# Interface substitutions in a minibinder against a bacterial cyclophilin-like protein

A loop phenylalanine is the most distinctive residue of this site on a bacterial cyclophilin-like domain-containing protein. Around it lie strands bearing aromatic and charged side chains, and a second loop carrying glutamine, arginine and proline.

Target sequence: MKIQIKAKDAVLTATLSDSEAACDFASLLPLPLTMNDLFRREKYAHLPRAISEGGKRTHTYEVGDIAYWPPGPDVAIFYRHDGQRIPQPGIVVLGRIDSGVDVFDVPGSTSVTIALISGAQGRR

Starting sequence of the 74-residue helical minibinder: SRAEREALEVVEEFRGLEADTVARIGMKAVHRIIARSGPEDQRRAFAPLREALREVLAREPSLHAVSVLEEIDR

Nothing here is measured in a laboratory: the structures are predicted, and each effect is judged from the computed interface.

The binder initially meets the target through helix 2, the loop preceding it, and helix 4. Each trial modifies the reference, meaning the best design so far, and its substitutions are carried forward only if it comes out ahead. Target residues are identified as such; all others belong to the binder.

## Trial 1: Arg24→Lys + Gly26→Ala + Ser67→Gln

On helix 2, Arg24 lies against target Leu38 and Trp69 and forms a salt bridge with target Glu42, while Gly26 has no stable contact. On helix 4, Ser67 touches target Phe39. The variant comes out far behind in the prediction. It has no reliable placement on the target, so contacts cannot identify the cause.

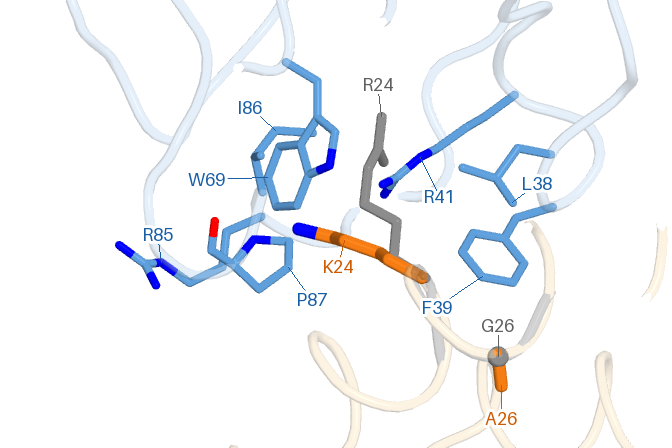
Arg24→Lys + Gly26→Ala overlaid on the reference pose, with old side chains gray, new ones orange, and target residues, including Leu38 and Trp69, blue. The close-ups each come from a single predicted structure, whose polar contacts are dashed; the text goes by what most predictions agree on, which may be fewer bonds.

## Trial 2: Asp20→Leu + Ser67→Gln + Arg74→Gln

Asp20 of helix 2 rests on target Pro87 and Ser67 on target Phe39, while the terminal Arg74 has no regular partner. The prediction puts this variant far ahead, making it the reference. Leu20 meets target Arg85 and Pro87, and Gln67 hydrogen-bonds to the backbone of target Phe39. Glu18 exchanges its earlier contacts for a salt bridge with target Arg85, and Ala23 reaches target Phe39. Leucine probably suits the nonpolar proline ring better than a carboxylate does, although its contribution is not isolated.

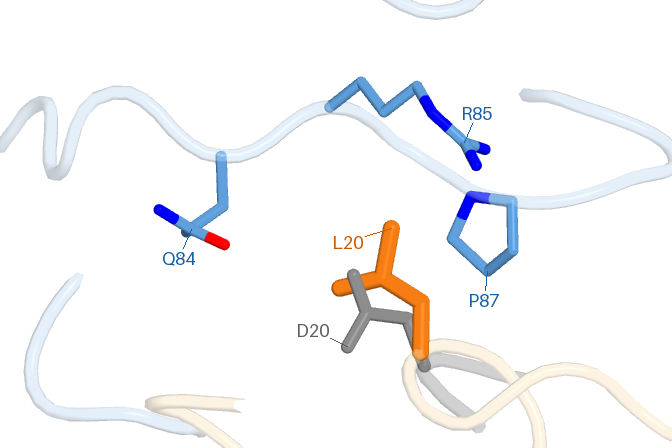
Asp20→Leu beside target Gln84, Arg85 and Pro87.

## Trial 3: Thr21→Ser + Leu63→Glu

Thr21 of helix 2 now only grazes target Pro87, and Leu63 of helix 4 leans on target Gln84. This pair comes out ahead and is carried forward. Both new side chains contact those same partners lightly, and Gln67 loses its backbone hydrogen bond. The contacts do not explain the gain.

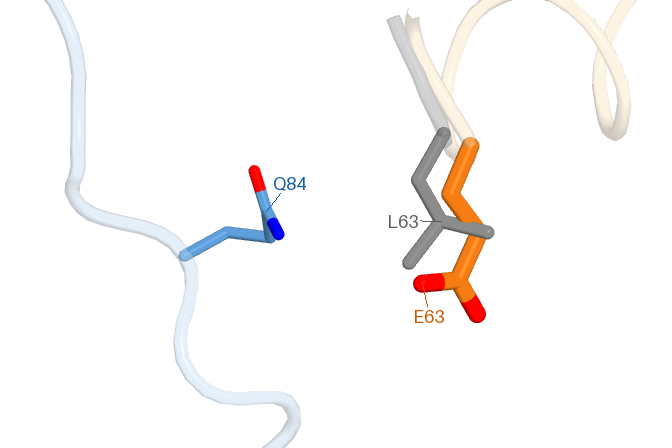
Leu63→Glu beside target Gln84.

## Trial 4: Arg24→Lys + Glu55→Arg + Ala65→Leu

Arg24 touches target Leu38, Trp69 and Pro87 and pairs with target Glu42. Glu55 of helix 3 and Ala65 of helix 4 make no lasting contact. The design falls far behind. Lys24 loses target Leu38 and Glu42 but stays near the positive target Arg41, suggesting that lysine retains the repulsion with less to offset it.

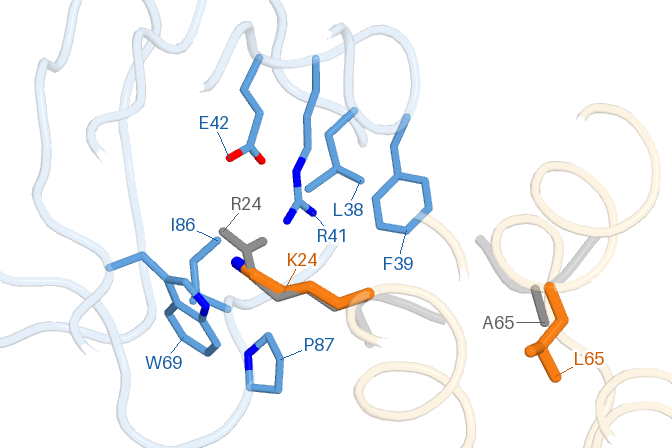
Arg24→Lys + Ala65→Leu, with target Leu38, Arg41 and Glu42.

## Trial 5: Arg24→Lys + Arg59→Glu + Ala65→Leu

Arg24, the partner of target Glu42, changes alongside Ala65 and helix 3's Arg59, both outside the interface. The variant comes out behind. Lys24 keeps the salt bridge here but loses target Leu38 and Pro87, so charge alone seems unable to replace arginine's packing.

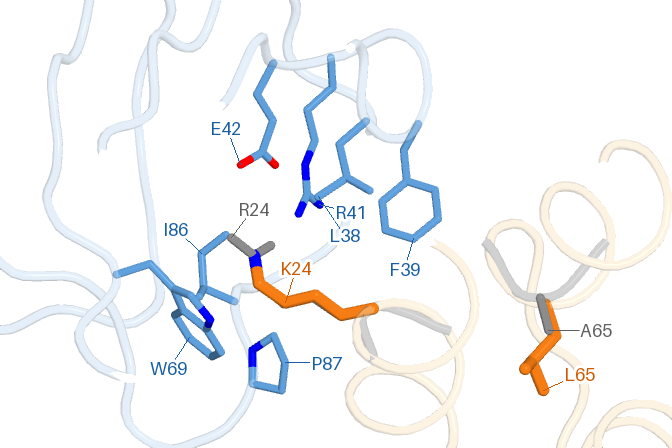
Arg24→Lys + Ala65→Leu, with target Glu42, Trp69 and Pro87.

## Trial 6: Glu18→Met + Ala23→Ser + Glu63→Leu

The loop residue Glu18 pairs with target Arg85, Ala23 touches target Phe39, and Glu63 brushes target Gln84. This combination trails by a wide margin, and its position on the target is uncertain. Removing a charge pair while placing a hydroxyl beside the phenyl ring may contribute.

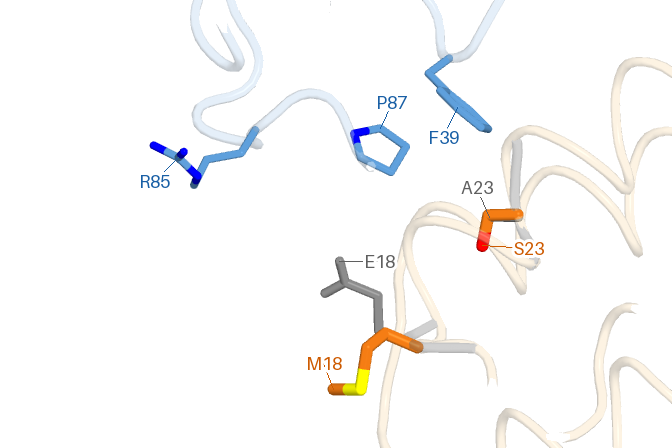
Glu18→Met + Ala23→Ser near target Phe39, Arg85 and Pro87.

## Trial 7: Leu20→Phe + Met27→Gln + Glu63→Ile

Leu20 lies against target Arg85 and Pro87, Met27 covers target Leu38 and Phe39, and Glu63 skims target Gln84. The prediction places the variant far behind, without a dependable binding arrangement. Polar glutamine may cover the hydrophobic patch poorly, though either accompanying substitution could also be responsible.

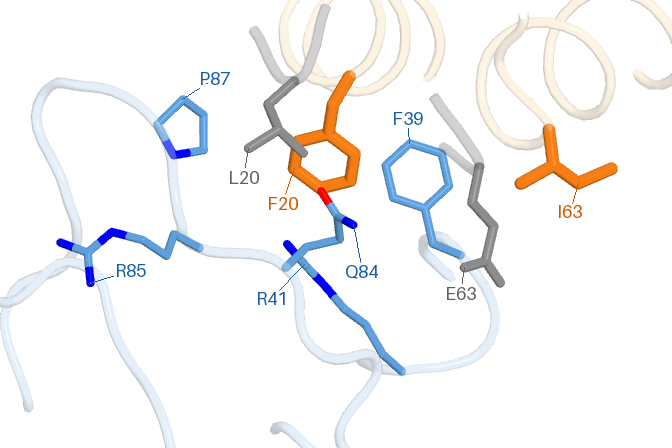
Leu20→Phe + Glu63→Ile near target Gln84, Arg85 and Pro87.

## Trial 8: Glu12→Arg + Arg24→Lys

Glu12 of helix 1 has no stable partner, whereas Arg24 spans target Leu38, Glu42, Trp69 and Pro87. The result is behind the reference. Lys24 again keeps the salt bridge and loses target Leu38 and Pro87, consistent with arginine's broad guanidinium group filling this space better.

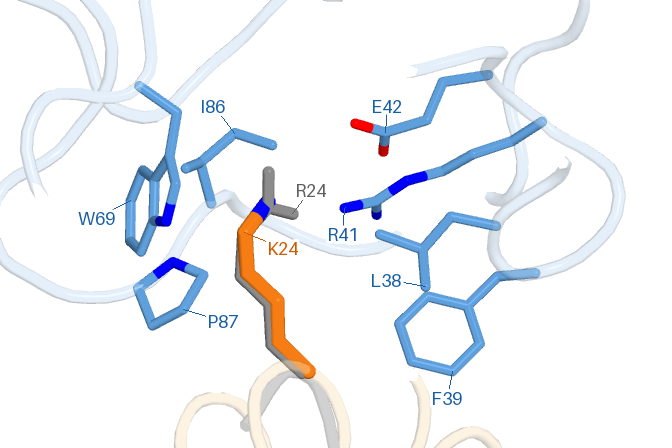
Arg24→Lys among target Leu38, Glu42, Trp69 and Pro87.

## Trial 9: Glu63→Val + His64→Ile + Gln67→Ser

His64 touches target Phe39 and Gln84 and hydrogen-bonds to target Asp82. Nearby, Glu63 grazes target Gln84 and Gln67 rests on target Phe39. The altered helix comes out far behind. Ile64 preserves the packing without the hydrogen bond, Val63 loses contact, and Ser67 scarcely reaches the ring. The likely problem is that nothing replaces the lost interactions.

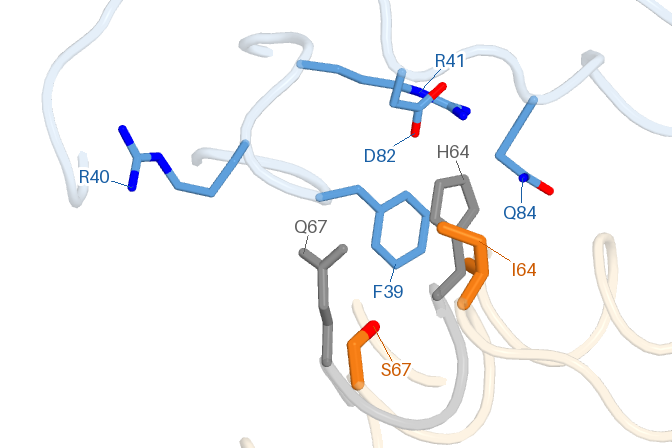
His64→Ile + Gln67→Ser near target Phe39, Asp82 and Gln84.

## Trial 10: Glu12→Arg + Leu20→Asp + His64→Tyr

Leu20 contacts target Arg85 and Pro87, His64 bonds to target Asp82, and Glu12 lies outside the interface. This design lands far behind. Tyr64 retains the hydrogen bond, but Asp20 shifts to target Gln84 and Glu18 loses its salt bridge, which tentatively implicates the removal of leucine.

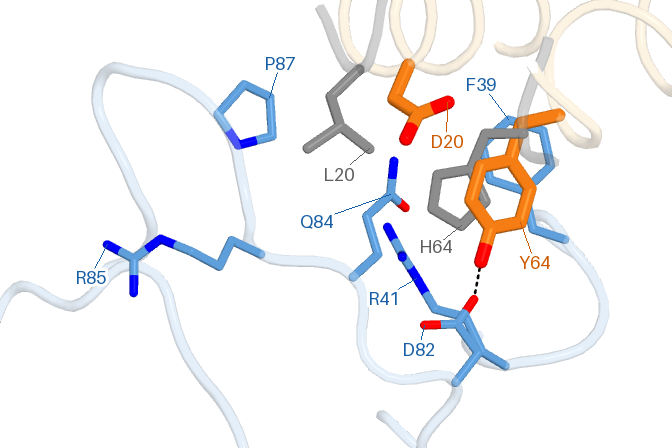
Leu20→Asp + His64→Tyr, with target Asp82, Gln84 and Pro87.

## Trial 11: Glu18→Pro + Leu20→Asp + Gln67→Arg

Glu18 and Leu20 both engage target Arg85, with Leu20 also on target Pro87, while Gln67 meets target Phe39. The variant ends far behind, and no credible complex emerges. Proline may constrain the binder's loop just as aspartate removes nonpolar surface nearby.

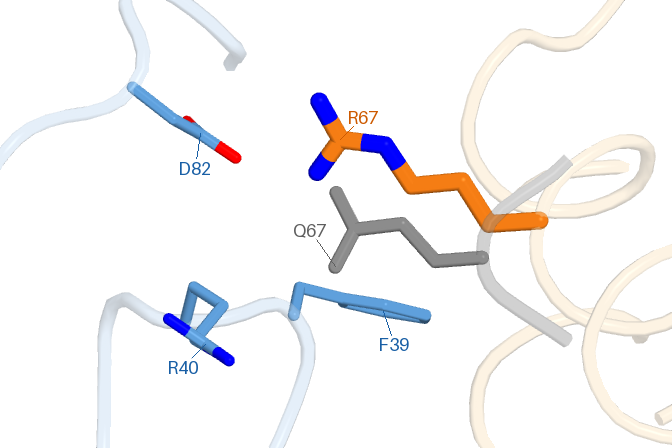
Gln67→Arg near target Phe39, Arg40 and Asp82.

## Trial 12: Leu20→Glu + Arg24→Ser + His31→Thr

Along helix 2, Leu20 touches target Arg85 and Pro87, Arg24 pairs with target Glu42, and His31 meets target Asn36 and hydrogen-bonds to target Tyr44. The prediction leaves this design behind. Glu20 keeps only the proline, Thr31 keeps only the asparagine, and Ser24 makes glancing contacts. Serine and threonine are probably too short to reach the former polar partners.

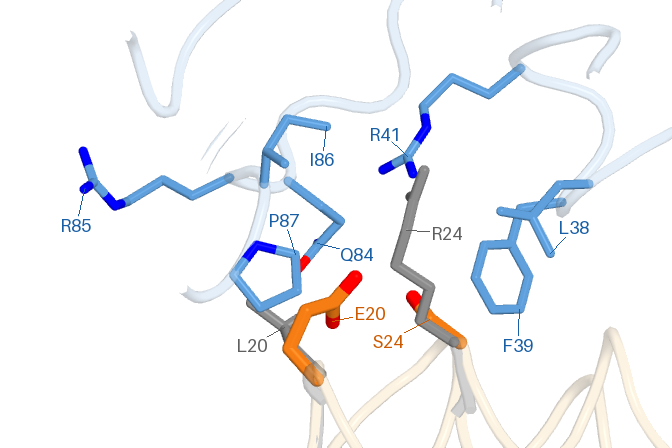
Leu20→Glu + Arg24→Ser near target Leu38, Arg85 and Pro87.

## Trial 13: Glu18→Ile + Leu20→Tyr + Gln67→Phe

Glu18 pairs with target Arg85, Leu20 lies across target Arg85 and Pro87, and Gln67 touches target Phe39. Their replacements come out far behind. The binder cannot be placed with confidence, so crowding by the aromatic rings remains a conjecture.

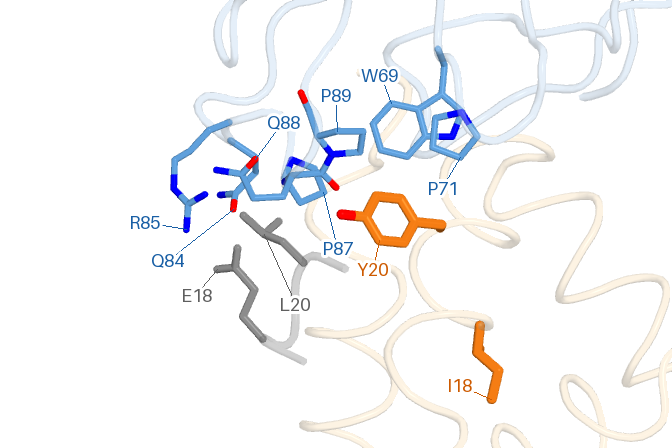
Glu18→Ile + Leu20→Tyr overlaid on the reference pose, near target Arg85, Pro87 and Gln88.

## Trial 14: Leu20→Met + Arg24→Lys + Gln67→Trp

Leu20 sits on target Arg85 and Pro87, Arg24 bridges to target Glu42, and Gln67 meets target Phe39. The variant drops far behind. All three new side chains touch target Phe39, while the salt bridges from positions 18 and 24 disappear. Gathering around the ring apparently does not compensate.

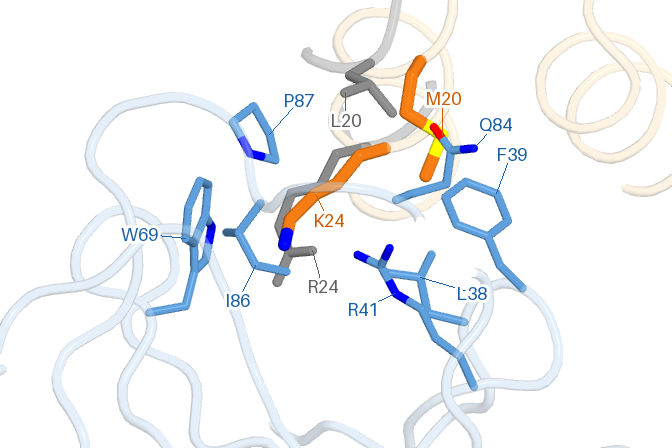
Leu20→Met + Arg24→Lys among target Phe39, Trp69 and Pro87.

## Trial 15: Ser21→Thr + Gln67→Glu

Ser21 brushes target Pro87, and Gln67 rests against target Phe39. In the prediction, the pair is far behind. Thr21 contacts the proline more fully and Glu67 stays on the ring, so contacts alone offer no explanation. A carboxylate may be costly against this nonpolar surface.

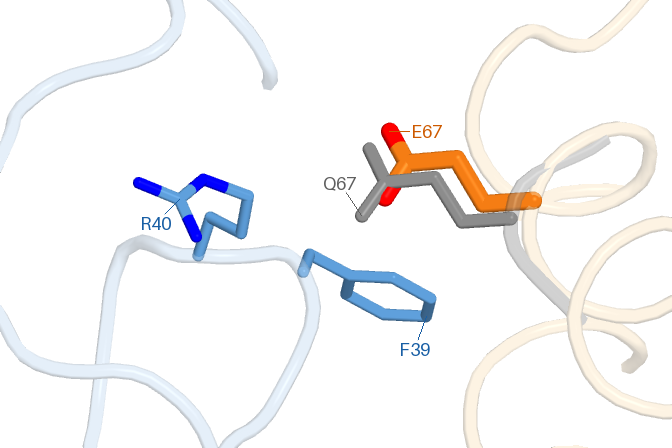
Gln67→Glu beside target Phe39 and Arg40.

## Trial 16: Glu12→Arg + Leu20→Asp + Ser21→Thr

Leu20 covers target Arg85 and Pro87, Ser21 grazes that proline, and Glu12 has no regular contact. The design finishes far behind. Asp20 touches only target Pro87, while Thr21 and Glu18 hydrogen-bond to the backbone of target Gln88, much as at the start. These bonds seem not to repay the loss of leucine's packing and Glu18's salt bridge.

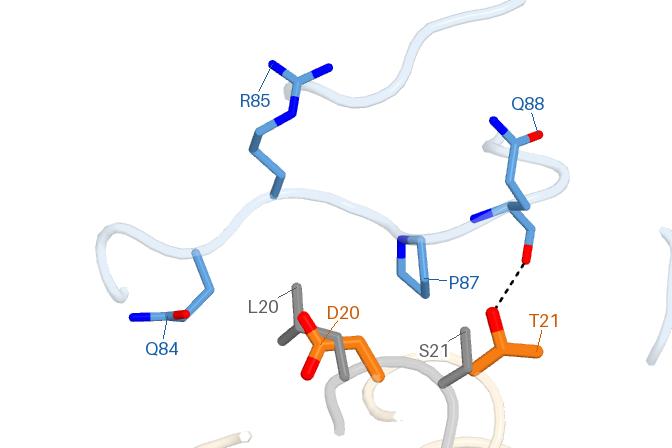
Leu20→Asp + Ser21→Thr near target Arg85, Pro87 and Gln88.

## Trial 17: Glu18→Tyr + Arg24→Lys + Lys28→Glu

Glu18, Arg24 and Lys28 form salt bridges with target Arg85, Glu42 and Asp74, respectively. Changing all three leaves the variant far behind, with no trustworthy placement. Glu28 would plausibly repel target Asp74, compounding the other changes.

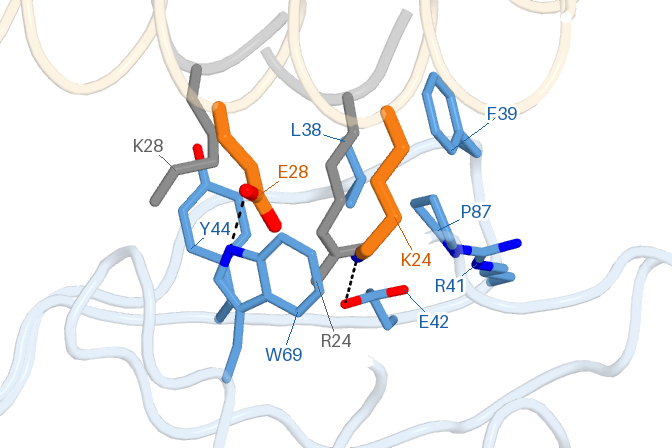
Arg24→Lys + Lys28→Glu near target Glu42, Tyr44 and Asp74.

## Trial 18: Glu18→Asp + His64→Asp + Gln67→Ala

Glu18 pairs with target Arg85, His64 bonds to target Asp82, and both His64 and Gln67 touch target Phe39. This variant comes out ahead and becomes the reference. Asp18 has no stable contact, but Asp64 and Ala67 both meet the ring. Asp64 also forms a salt bridge with target Arg41, which no longer lies close to Arg24. Exchanging a repulsion for an attraction is a plausible reason, although no substitution is tested alone.

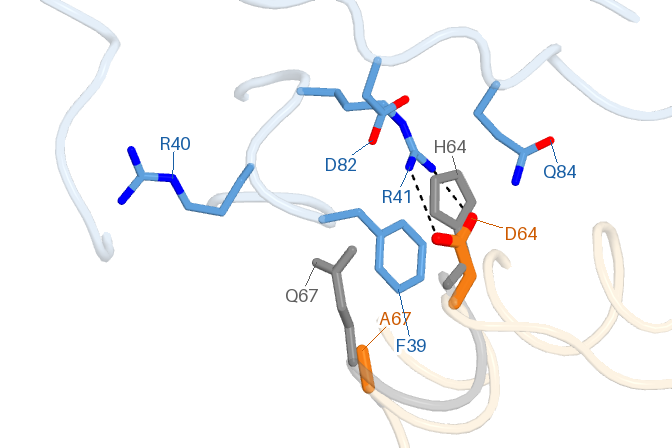
His64→Asp + Gln67→Ala near target Phe39, Arg41 and Asp82.

## The resulting design and the target's preferences

The best design is that of trial 18, far ahead of the start in the prediction and with a confidently modelled interface. It carries Glu18→Asp + Asp20→Leu + Thr21→Ser + Leu63→Glu + His64→Asp + Ser67→Ala + Arg74→Gln.

Final sequence: SRAEREALEVVEEFRGLDALSVARIGMKAVHRIIARSGPEDQRRAFAPLREALREVLAREPSEDAVAVLEEIDQ

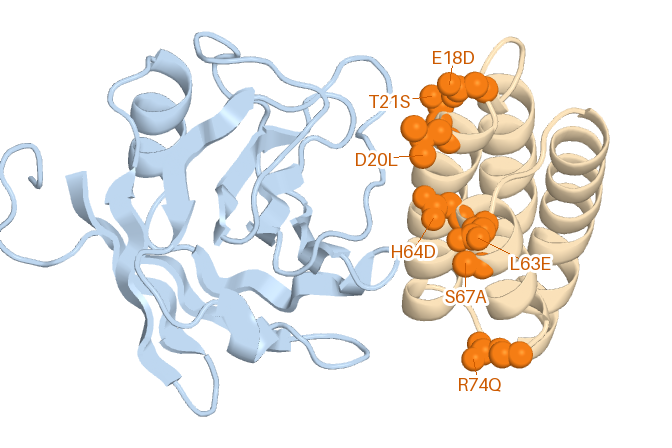
The final complex, with the target pale blue, the binder pale orange, and side chains differing from the start as orange spheres.

Because substitutions always come in groups, individual preferences remain inferences. On helix 2, the predictions favor leucine at 20 and serine at 21 against target Pro87, and arginine at 24 to combine packing with a salt bridge to target Glu42. They also favor retaining hydrophobic Met27 over target Leu38 and Phe39, positive Lys28 opposite target Asp74, and hydrogen-bonding His31 beside target Tyr44. On helix 4, Asp64, Ala67 and Val68 gather around target Phe39, with the aspartate also pairing with target Arg41. The salt bridge from position 18 appears dispensable in this setting.

The predictions disfavor designs with lysine or serine at 24, acidic or aromatic residues at 20, glutamine at 27, an acid at 28, or charged or bulky aromatic side chains at 67.